How can a helical protein grip a surface that mixes greasy side chains with charged and polar ones? Covering carbon is favorable, but a polar group that loses its water needs a new partner. This is the problem posed by the strands and loops of UPF0235 protein QGN29_02505 from Temperatibacter marinus.

Target sequence: MAISLLDDYISVAIKAYPASKINRVMKPIVNDAGESYIHVYTTKAAEKGKANKAIINLLSEEWGLPKNSIHVARGEASRFKMIKITSHINERFALLQNWVKENN

Starting design, a minibinder of 73 residues: MSRRERIRRRLDRLRRAREAGSEDYEYAFASFMLLMEVDPELQGLASRAWDLYDRGEELSEDLEREIEEVLSR

Folding the sequences together gives this model.
């Protein structure tokens, strides 16, 4: 699953698309290998954390979560990243599960 | 299909990409680690694999063997 509840945080698997024409956060897509990612398109370039900062801002806006609760924990230099969400994780996990289930 | 079975499939895909010298190796490696991360017994191994990935290195034979052992339980 793209979103997982662990003991101390929520893990979110994303695929980033830097230097895109638009900014967009898309619900998870399951591919042929059973992989599930939240797809994040940003107009910002891939260099020197610009895309990572834009990704955090877009996720914060999409989910209504504070920017300081959203961290790139893995894959800082990769299109494939693990996002870590801290604080209020049970409440926020329920919010994200509902977000995944909403019609696009 | 169980999570362990899905992790096994991603490992097999990663092995094929490595053998073929495929451009898909980076994708397969990240995909594999992201799924391992959510398995409690594999989280530490996933962390070590991410360290290699972030340095631009391939999955080491020693680490692969450790992962295989856990998957075989």
């Amino acid at each position: 699953m793209a979103i997982s509840l662990l003991d101390d945080y929520i893990s979110v698997a994303i695929k980033a698309y830097p230097a895109s024409k638009i900014n967009r956060v898309m619900k998870p897509i399951v591919n042929d290998a059973g992989e599930s990612y939240i797809h994040v398109y940003t107009t910002k370039a891939a260099e020197k954390g610009k895309a990572n900062k834009a990704i955090i801002n877009l996720l914060s806006e999409e989910w209504g979560l504070p920017k300081n609760s959203i961290h790139v924990a893995r894959g800082e230099a990769s299109r494939f990243k693990m996002i870590k969400i801290t604080s209020h994780i049970n409440e926020r996990f329920a919010l994200l599960q509902n977000w995944v289930k909403e019609n696009n | 299909m169980s999570r362990r079975e899905r992790i096994r499939r991603r490992l097999d895909r990663l092995r094929r990409a490595r053998e073929a010298g495929s451009e898909d190796y980076e994708y397969a490696f990240a995909s594999f680690m992201l799924l391992m991360e959510v398995d409690p017994e594999l989280q530490g191994l996933a962390s070590r694999a991410w360290d290699l990935y972030d340095r631009g290195e391939e999955l080491s034979e020693d680490l692969e063997r450790e992962i295989e052992e856990v998957l075989s339980r």

Every structure and outcome here is computed, and none rests on a binding measurement. Each mutant is made from the working design, the best so far, and compared with it. Mutations are always in the binder.

## Positions 34 and 47

Q: What happens when leucine 34 to valine, in helix 2, joins serine 47 to aspartate, in helix 3?

A: Predicted affinity falls. Leu34 rests against the target's Ala13, Tyr37 and Met82, and Ser47 hydrogen-bonds to target Arg74. The mutant has no reliable placement. Valine may be too short for that hydrophobic patch, but either mutation could be responsible. The starting design stays.

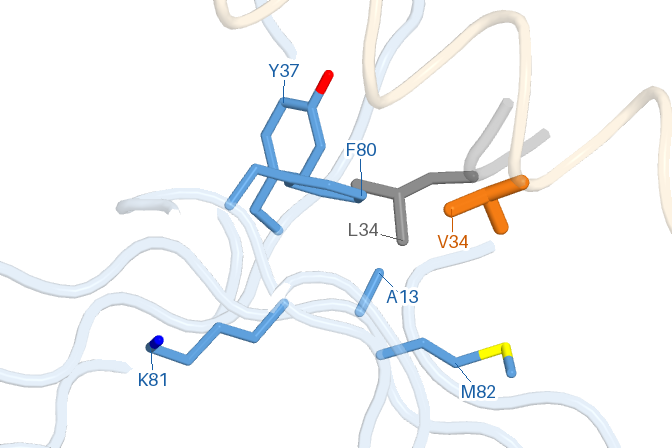
Leucine 34 to valine near target Ala13, Tyr37 and Met82, with the old side chain gray, the new one orange and target residues blue. The close-ups each come from a single predicted structure, whose polar contacts are dashed; the discussion ignores those that don't recur across predictions.

## Positions 27 and 38

Q: How does helix 2 respond to tyrosine 27 to serine and valine 38 to glutamine?

A: The pair is expected to enhance affinity. Tyr27 hydrogen-bonds to target Asn31 and lies against Glu35 and Phe80. Ser27 keeps the Phe80 contact and bonds instead to target Glu35 and, through backbone, Tyr37. Gln38 adds a hydrogen bond to target Ser4, which valine only touches. Better polar pairing at either position may explain the gain. This becomes the working design.

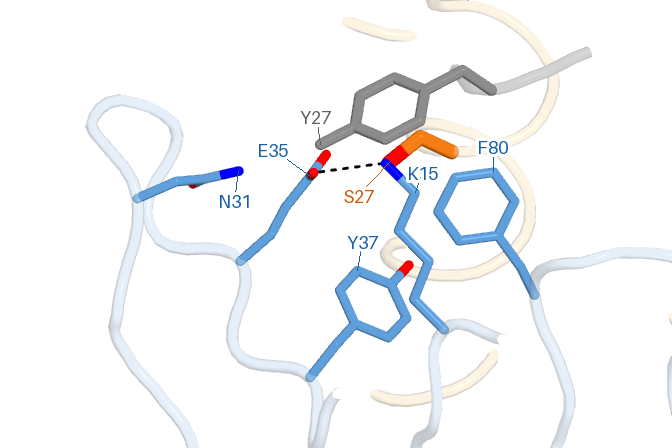
Tyrosine 27 to serine among target Asn31, Glu35, Tyr37 and Phe80.

## Positions 27 and 31

Q: What about serine 27 to lysine with serine 31 to asparagine, one turn apart?

A: Predicted affinity drops sharply. Both serines sit against target Glu35 and make backbone hydrogen bonds with target Tyr37, whereas the mutant cannot be placed with confidence. Longer side chains may disturb this close fit, so both serines remain.

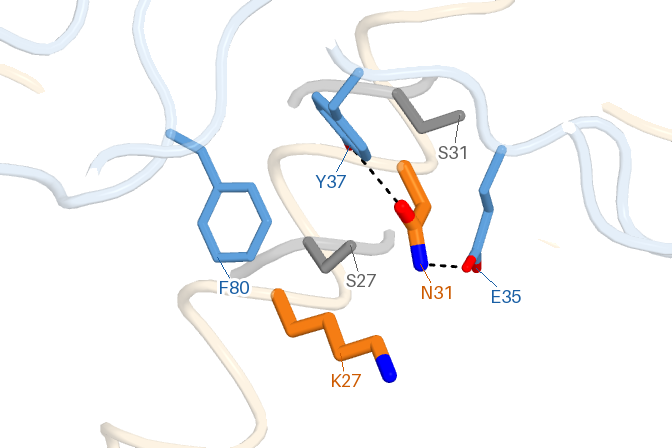
Serine 27 to lysine and serine 31 to asparagine beside target Glu35, Tyr37 and Phe80.

## Positions 26 and 37

Q: What follows from glutamate 26 to tryptophan and glutamate 37 to serine, both in helix 2?

A: They are predicted to weaken binding. Glu26 hydrogen-bonds to target Ser78 and touches Phe80, but Trp26 finds no lasting partner. Position 37 only grazes the target either way. The binder shifts, gaining some packing but losing the bond from its Gln38 to target Ser4. Neither mutation is kept.

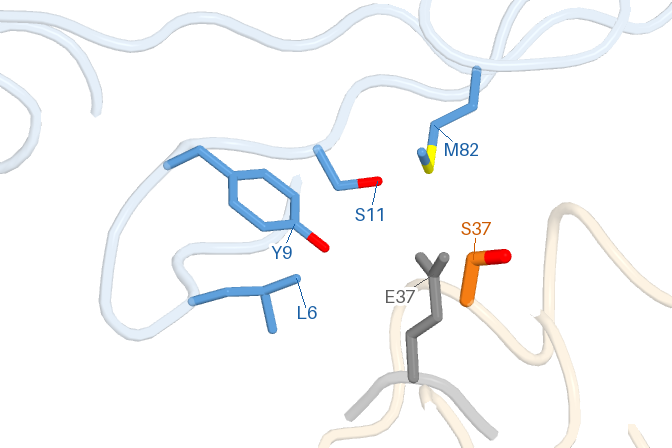
Glutamate 37 to serine near target Leu6, Tyr9, Ser11 and Met82.

## Position 26

Q: How much does glutamate 26 to aspartate matter on its own?

A: It is expected to reduce affinity greatly. Glutamate reaches target Ser78 and Phe80, while the aspartate mutant yields no trustworthy complex. The charge is unchanged, so the shorter reach may be what matters in this design. Glu26 stays for now.

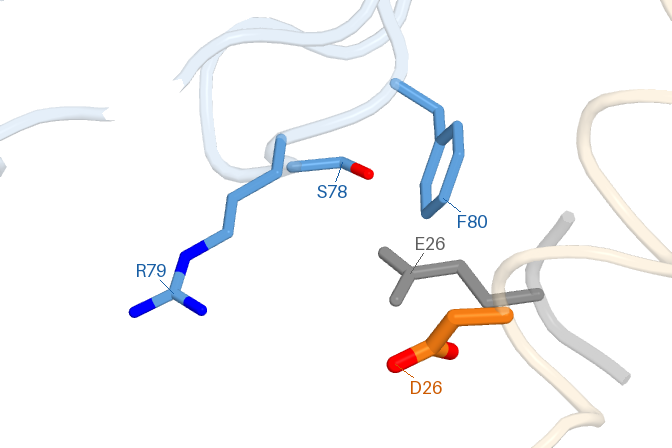
Glutamate 26 to aspartate beside target Ser78, Arg79 and Phe80.

## Positions 37 and 50

Q: What comes of glutamate 37 to tryptophan together with tryptophan 50 to glutamine, in helix 3?

A: Predicted affinity falls steeply, and the mutant is dropped. Trp50 lies against target Arg74 and Met82, a good setting for a broad ring, while Glu37 merely brushes the surface. The mutant's position is uncertain, and lost packing at 50 or crowding at 37 could be the cause.

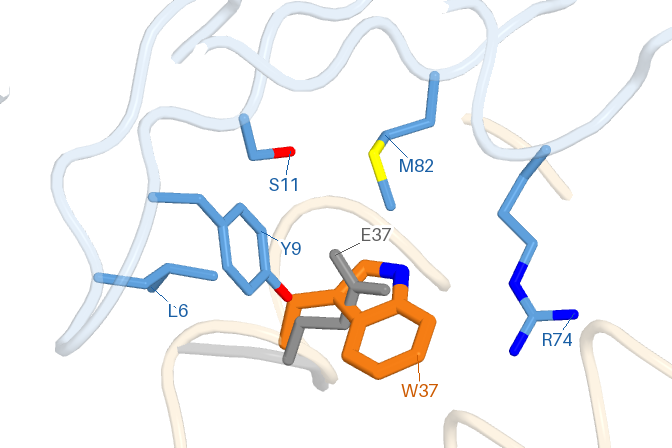
Glutamate 37 to tryptophan, laid onto the earlier design's pose, near target Leu6, Tyr9, Arg74 and Met82.

## Positions 37 and 43

Q: And glutamate 37 to leucine with glutamine 43 to arginine, in helix 3?

A: This mutant is predicted to strengthen binding. Gln43 has no steady partner, but Arg43 forms a salt bridge with Asp7 in a target loop. Leu37, like glutamate, only skims target Leu6, Tyr9 and Met82, though it may suit those largely nonpolar neighbors better. Both mutations enter the working design.

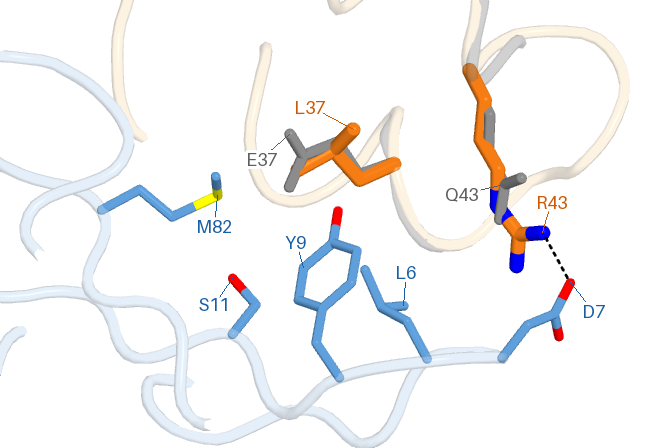
Glutamate 37 to leucine and glutamine 43 to arginine near target Leu6, Asp7, Tyr9 and Met82.

## Positions 13 and 43

Q: What is the effect of arginine 13 to tryptophan, in helix 1, plus arginine 43 to leucine?

A: A large fall in affinity is predicted. Arg13 touches target Ala33 and pairs with Glu35, and Arg43 pairs with target Asp7. Neutral replacements can make neither salt bridge, which may be why no convincing complex emerges. The arginines stay.

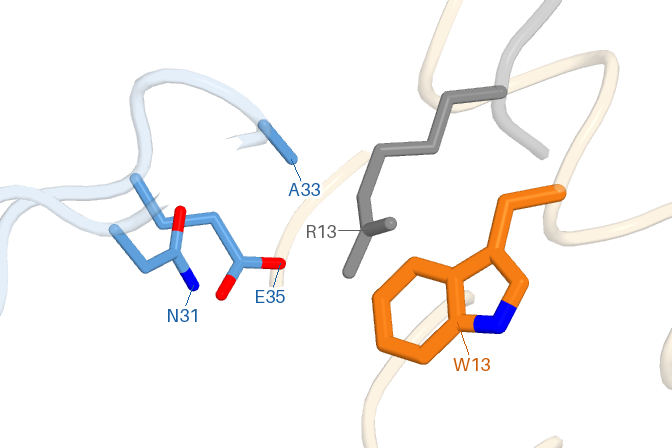
Arginine 13 to tryptophan near target Asn31, Ala33 and Glu35.

## Positions 26 and 53

Q: How does glutamate 26 to aspartate fare alongside tyrosine 53 to phenylalanine, in helix 3?

A: Predicted affinity rises, and both are adopted. Asp26 keeps contact with target Phe80 but gives up glutamate's links to Ser78 and Arg79. Phe53 loses tyrosine's hydrogen bond to target Ser78 and packs against both Gly75 and Ser78, while binder Trp50 gains contact with target Met82. Better packing may outweigh the lost bonds. Aspartate's effect evidently depends on context, which here includes Phe53, Leu37 and Arg43.

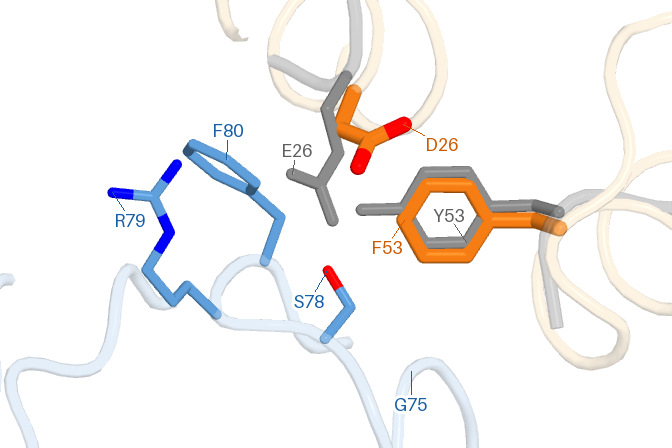
Tyrosine 53 to phenylalanine and glutamate 26 to aspartate near target Gly75, Ser78, Arg79 and Phe80.

## Positions 30 and 54

Q: What if alanine 30 to valine, in helix 2, accompanies aspartate 54 to alanine, in helix 3?

A: Together they are expected to reduce affinity severely. Ala30 hardly reaches target Tyr37 and Phe80. Asp54 forms a salt bridge with target Arg74 and a hydrogen bond to the Gly75 backbone, both impossible for alanine's side chain. The mutant has no dependable placement and is set aside.

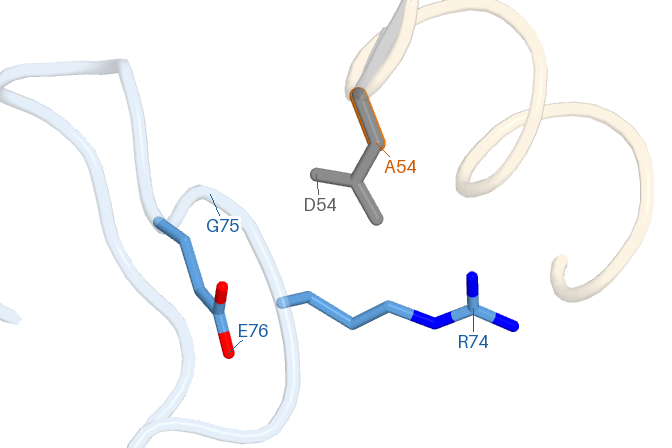
Aspartate 54 to alanine, laid onto the earlier design's pose, beside target Arg74, Gly75 and Glu76.

## Positions 28 and 53

Q: Where do alanine 28 to tryptophan, in helix 2, and phenylalanine 53 to lysine lead?

A: They are predicted to weaken binding markedly. Ala28 just grazes target Glu35, and Phe53 covers target Gly75 and Ser78. The mutant's arrangement is unresolved. Tryptophan may not fit, or flexible, charged lysine may be a poor substitute for a flat ring. The working design stands.

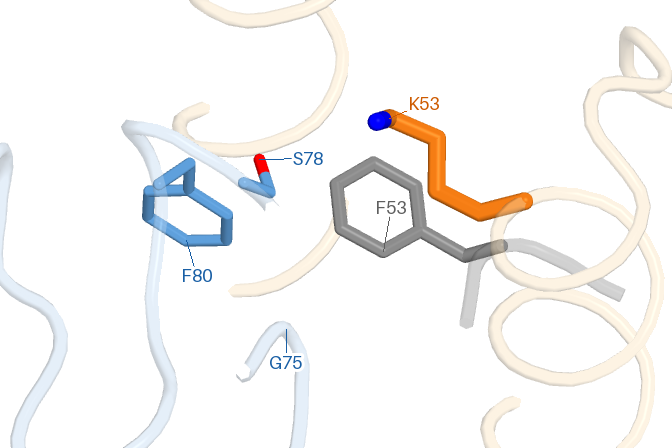
Phenylalanine 53 to lysine near target Gly75, Ser78 and Phe80.

## Positions 23 and 27

Q: What do glutamate 23 to tryptophan and serine 27 to tyrosine do in helix 2?

A: Predicted affinity plunges, and neither is retained. Glu23 lightly touches target Arg79, and Ser27 bonds to target Glu35 and Tyr37. With the two rings, no clear binding position emerges. The starting design accommodates Tyr27, so any crowding probably depends on its surroundings.

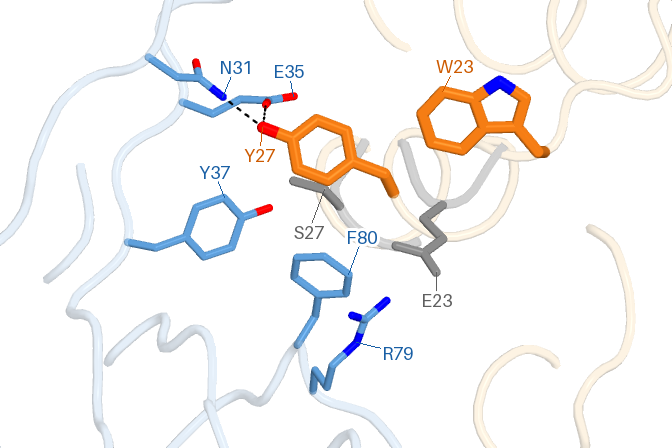
Serine 27 to tyrosine and glutamate 23 to tryptophan near target Glu35, Tyr37, Arg79 and Phe80.

## Position 43

Q: What does arginine 43 to alanine do alone?

A: It is expected to reduce affinity. The salt bridge to target Asp7 disappears, and alanine makes no stable contact in its place. This single mutation isolates the arginine's contribution and suggests that a long, positive side chain is useful here. Arg43 is kept.

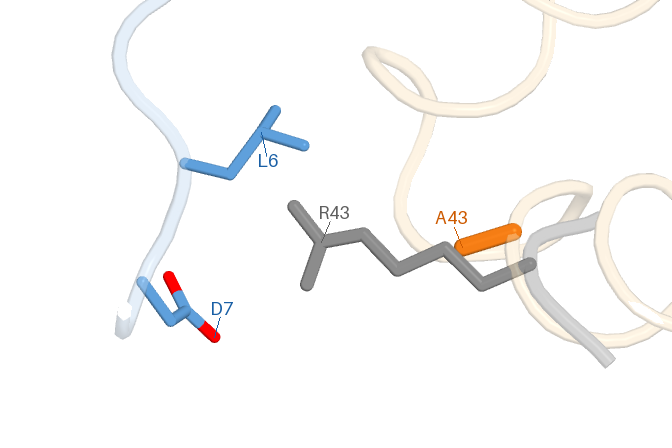
Arginine 43 to alanine near target Leu6 and Asp7.

## Positions 27 and 43

Q: What changes when serine 27 to aspartate is combined with arginine 43 to alanine?

A: Predicted affinity falls a long way, further than with Ala43 alone. The bridge to target Asp7 is again lost. Asp27 still touches target Phe80, but trades serine's bonds to Glu35 and Tyr37 for a salt bridge with Arg79, and the binder shifts. Repulsion from target Glu35 is a plausible cause. The mutant is discarded.

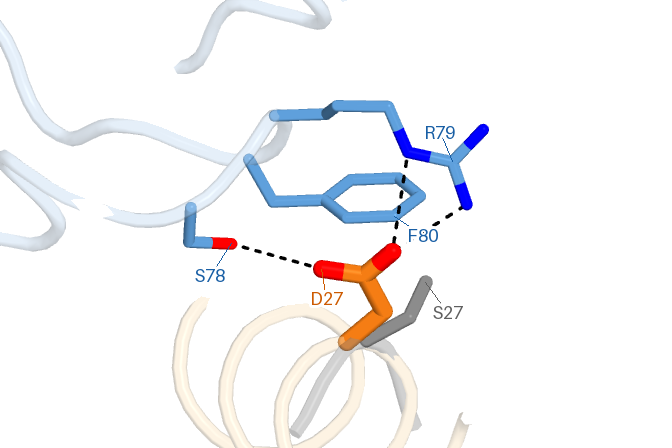
Serine 27 to aspartate near target Ser78, Arg79 and Phe80, with the old binder laid onto the new pose.

## Position 30

Q: How does alanine 30 to valine behave by itself?

A: It is predicted to strengthen binding, and joins the working design. Valine packs against target Tyr37 and Phe80, apparently filling space that alanine leaves open. Binder Glu23 also gains contacts with target Lys15 and Phe80, and Ser27 bonds to target Asn31. The earlier loss with Val30 and Ala54 therefore points to the removal of Asp54.

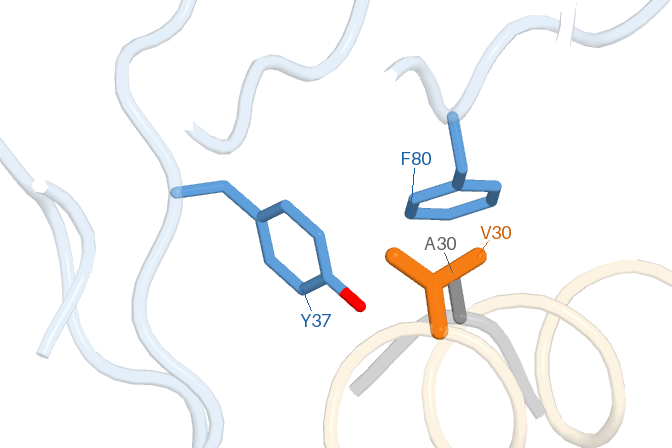
Alanine 30 to valine beside target Tyr37 and Phe80.

## Position 10

Q: What results from arginine 10 to valine, in helix 1?

A: Binding is predicted to weaken greatly. Arg10 hydrogen-bonds to the backbone of target Gly34, whereas valine has no consistent contact. The new contacts of binder Glu23 and Ser27 vanish too, suggesting that the arginine helps position the binder. Arg10 stays.

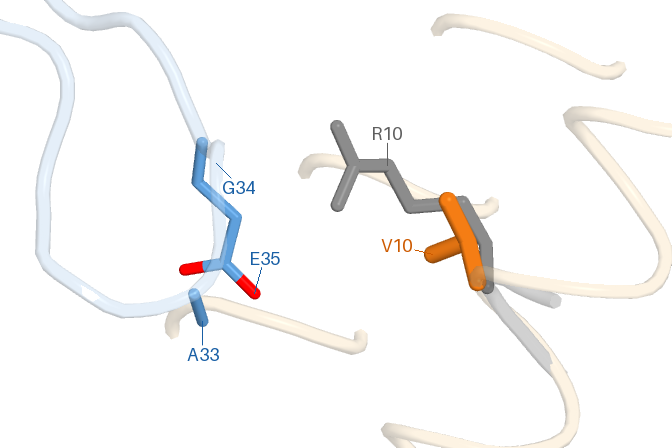
Arginine 10 to valine near target Ala33, Gly34 and Glu35.

## What this target wants

The best design carries Asp26, Ser27, Val30, Leu37, Gln38, Arg43 and Phe53. Its interface is confidently modelled, and its predicted affinity is far above that of the start.

Final design: MSRRERIRRRLDRLRRAREAGSEDYDSAFVSFMLLMLQDPELRGLASRAWDLFDRGEELSEDLEREIEEVLSR

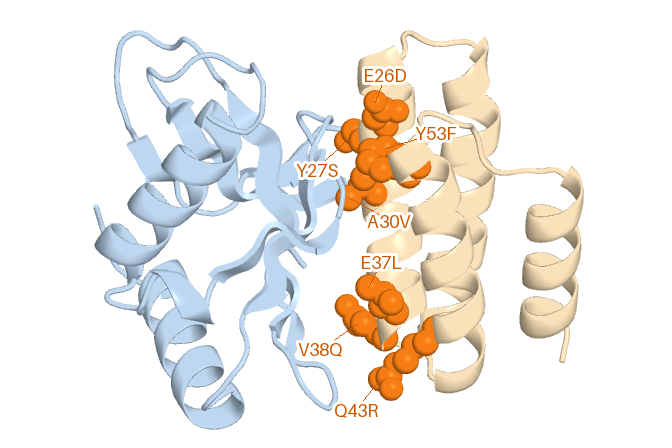
The whole final complex, with the target pale blue, the binder pale orange and side chains that differ from the start as orange spheres.

The predictions favor a hydrophobic center, with binder Val30 on target Tyr37 and Phe80, Leu34 on Ala13 and Met82, Trp50 on Arg74 and Met82, and Phe53 on Ser78. Around it they favor matched polar partners: binder Arg10 for the target's Gly34 backbone, Arg13 for Glu35, Arg43 for Asp7, Gln38 for Ser4, Glu23 for Lys15 and Arg79, and Ser47, Asp51 and Asp54 for Arg74. Small serines at binder positions 27 and 31 suit the close approach to target Glu35 and Tyr37.

Single mutations support Arg10, Val30 and Arg43 most directly; the other preferences rest on paired mutations or contacts alone. The predictions discourage removing the binder's interface arginines or Asp54, and placing charge or bulk at 27. Every mutant that introduces a tryptophan lowers predicted affinity, though always alongside another mutation. Position 26 cautions that the same side chain can fare very differently as the rest of the binder changes.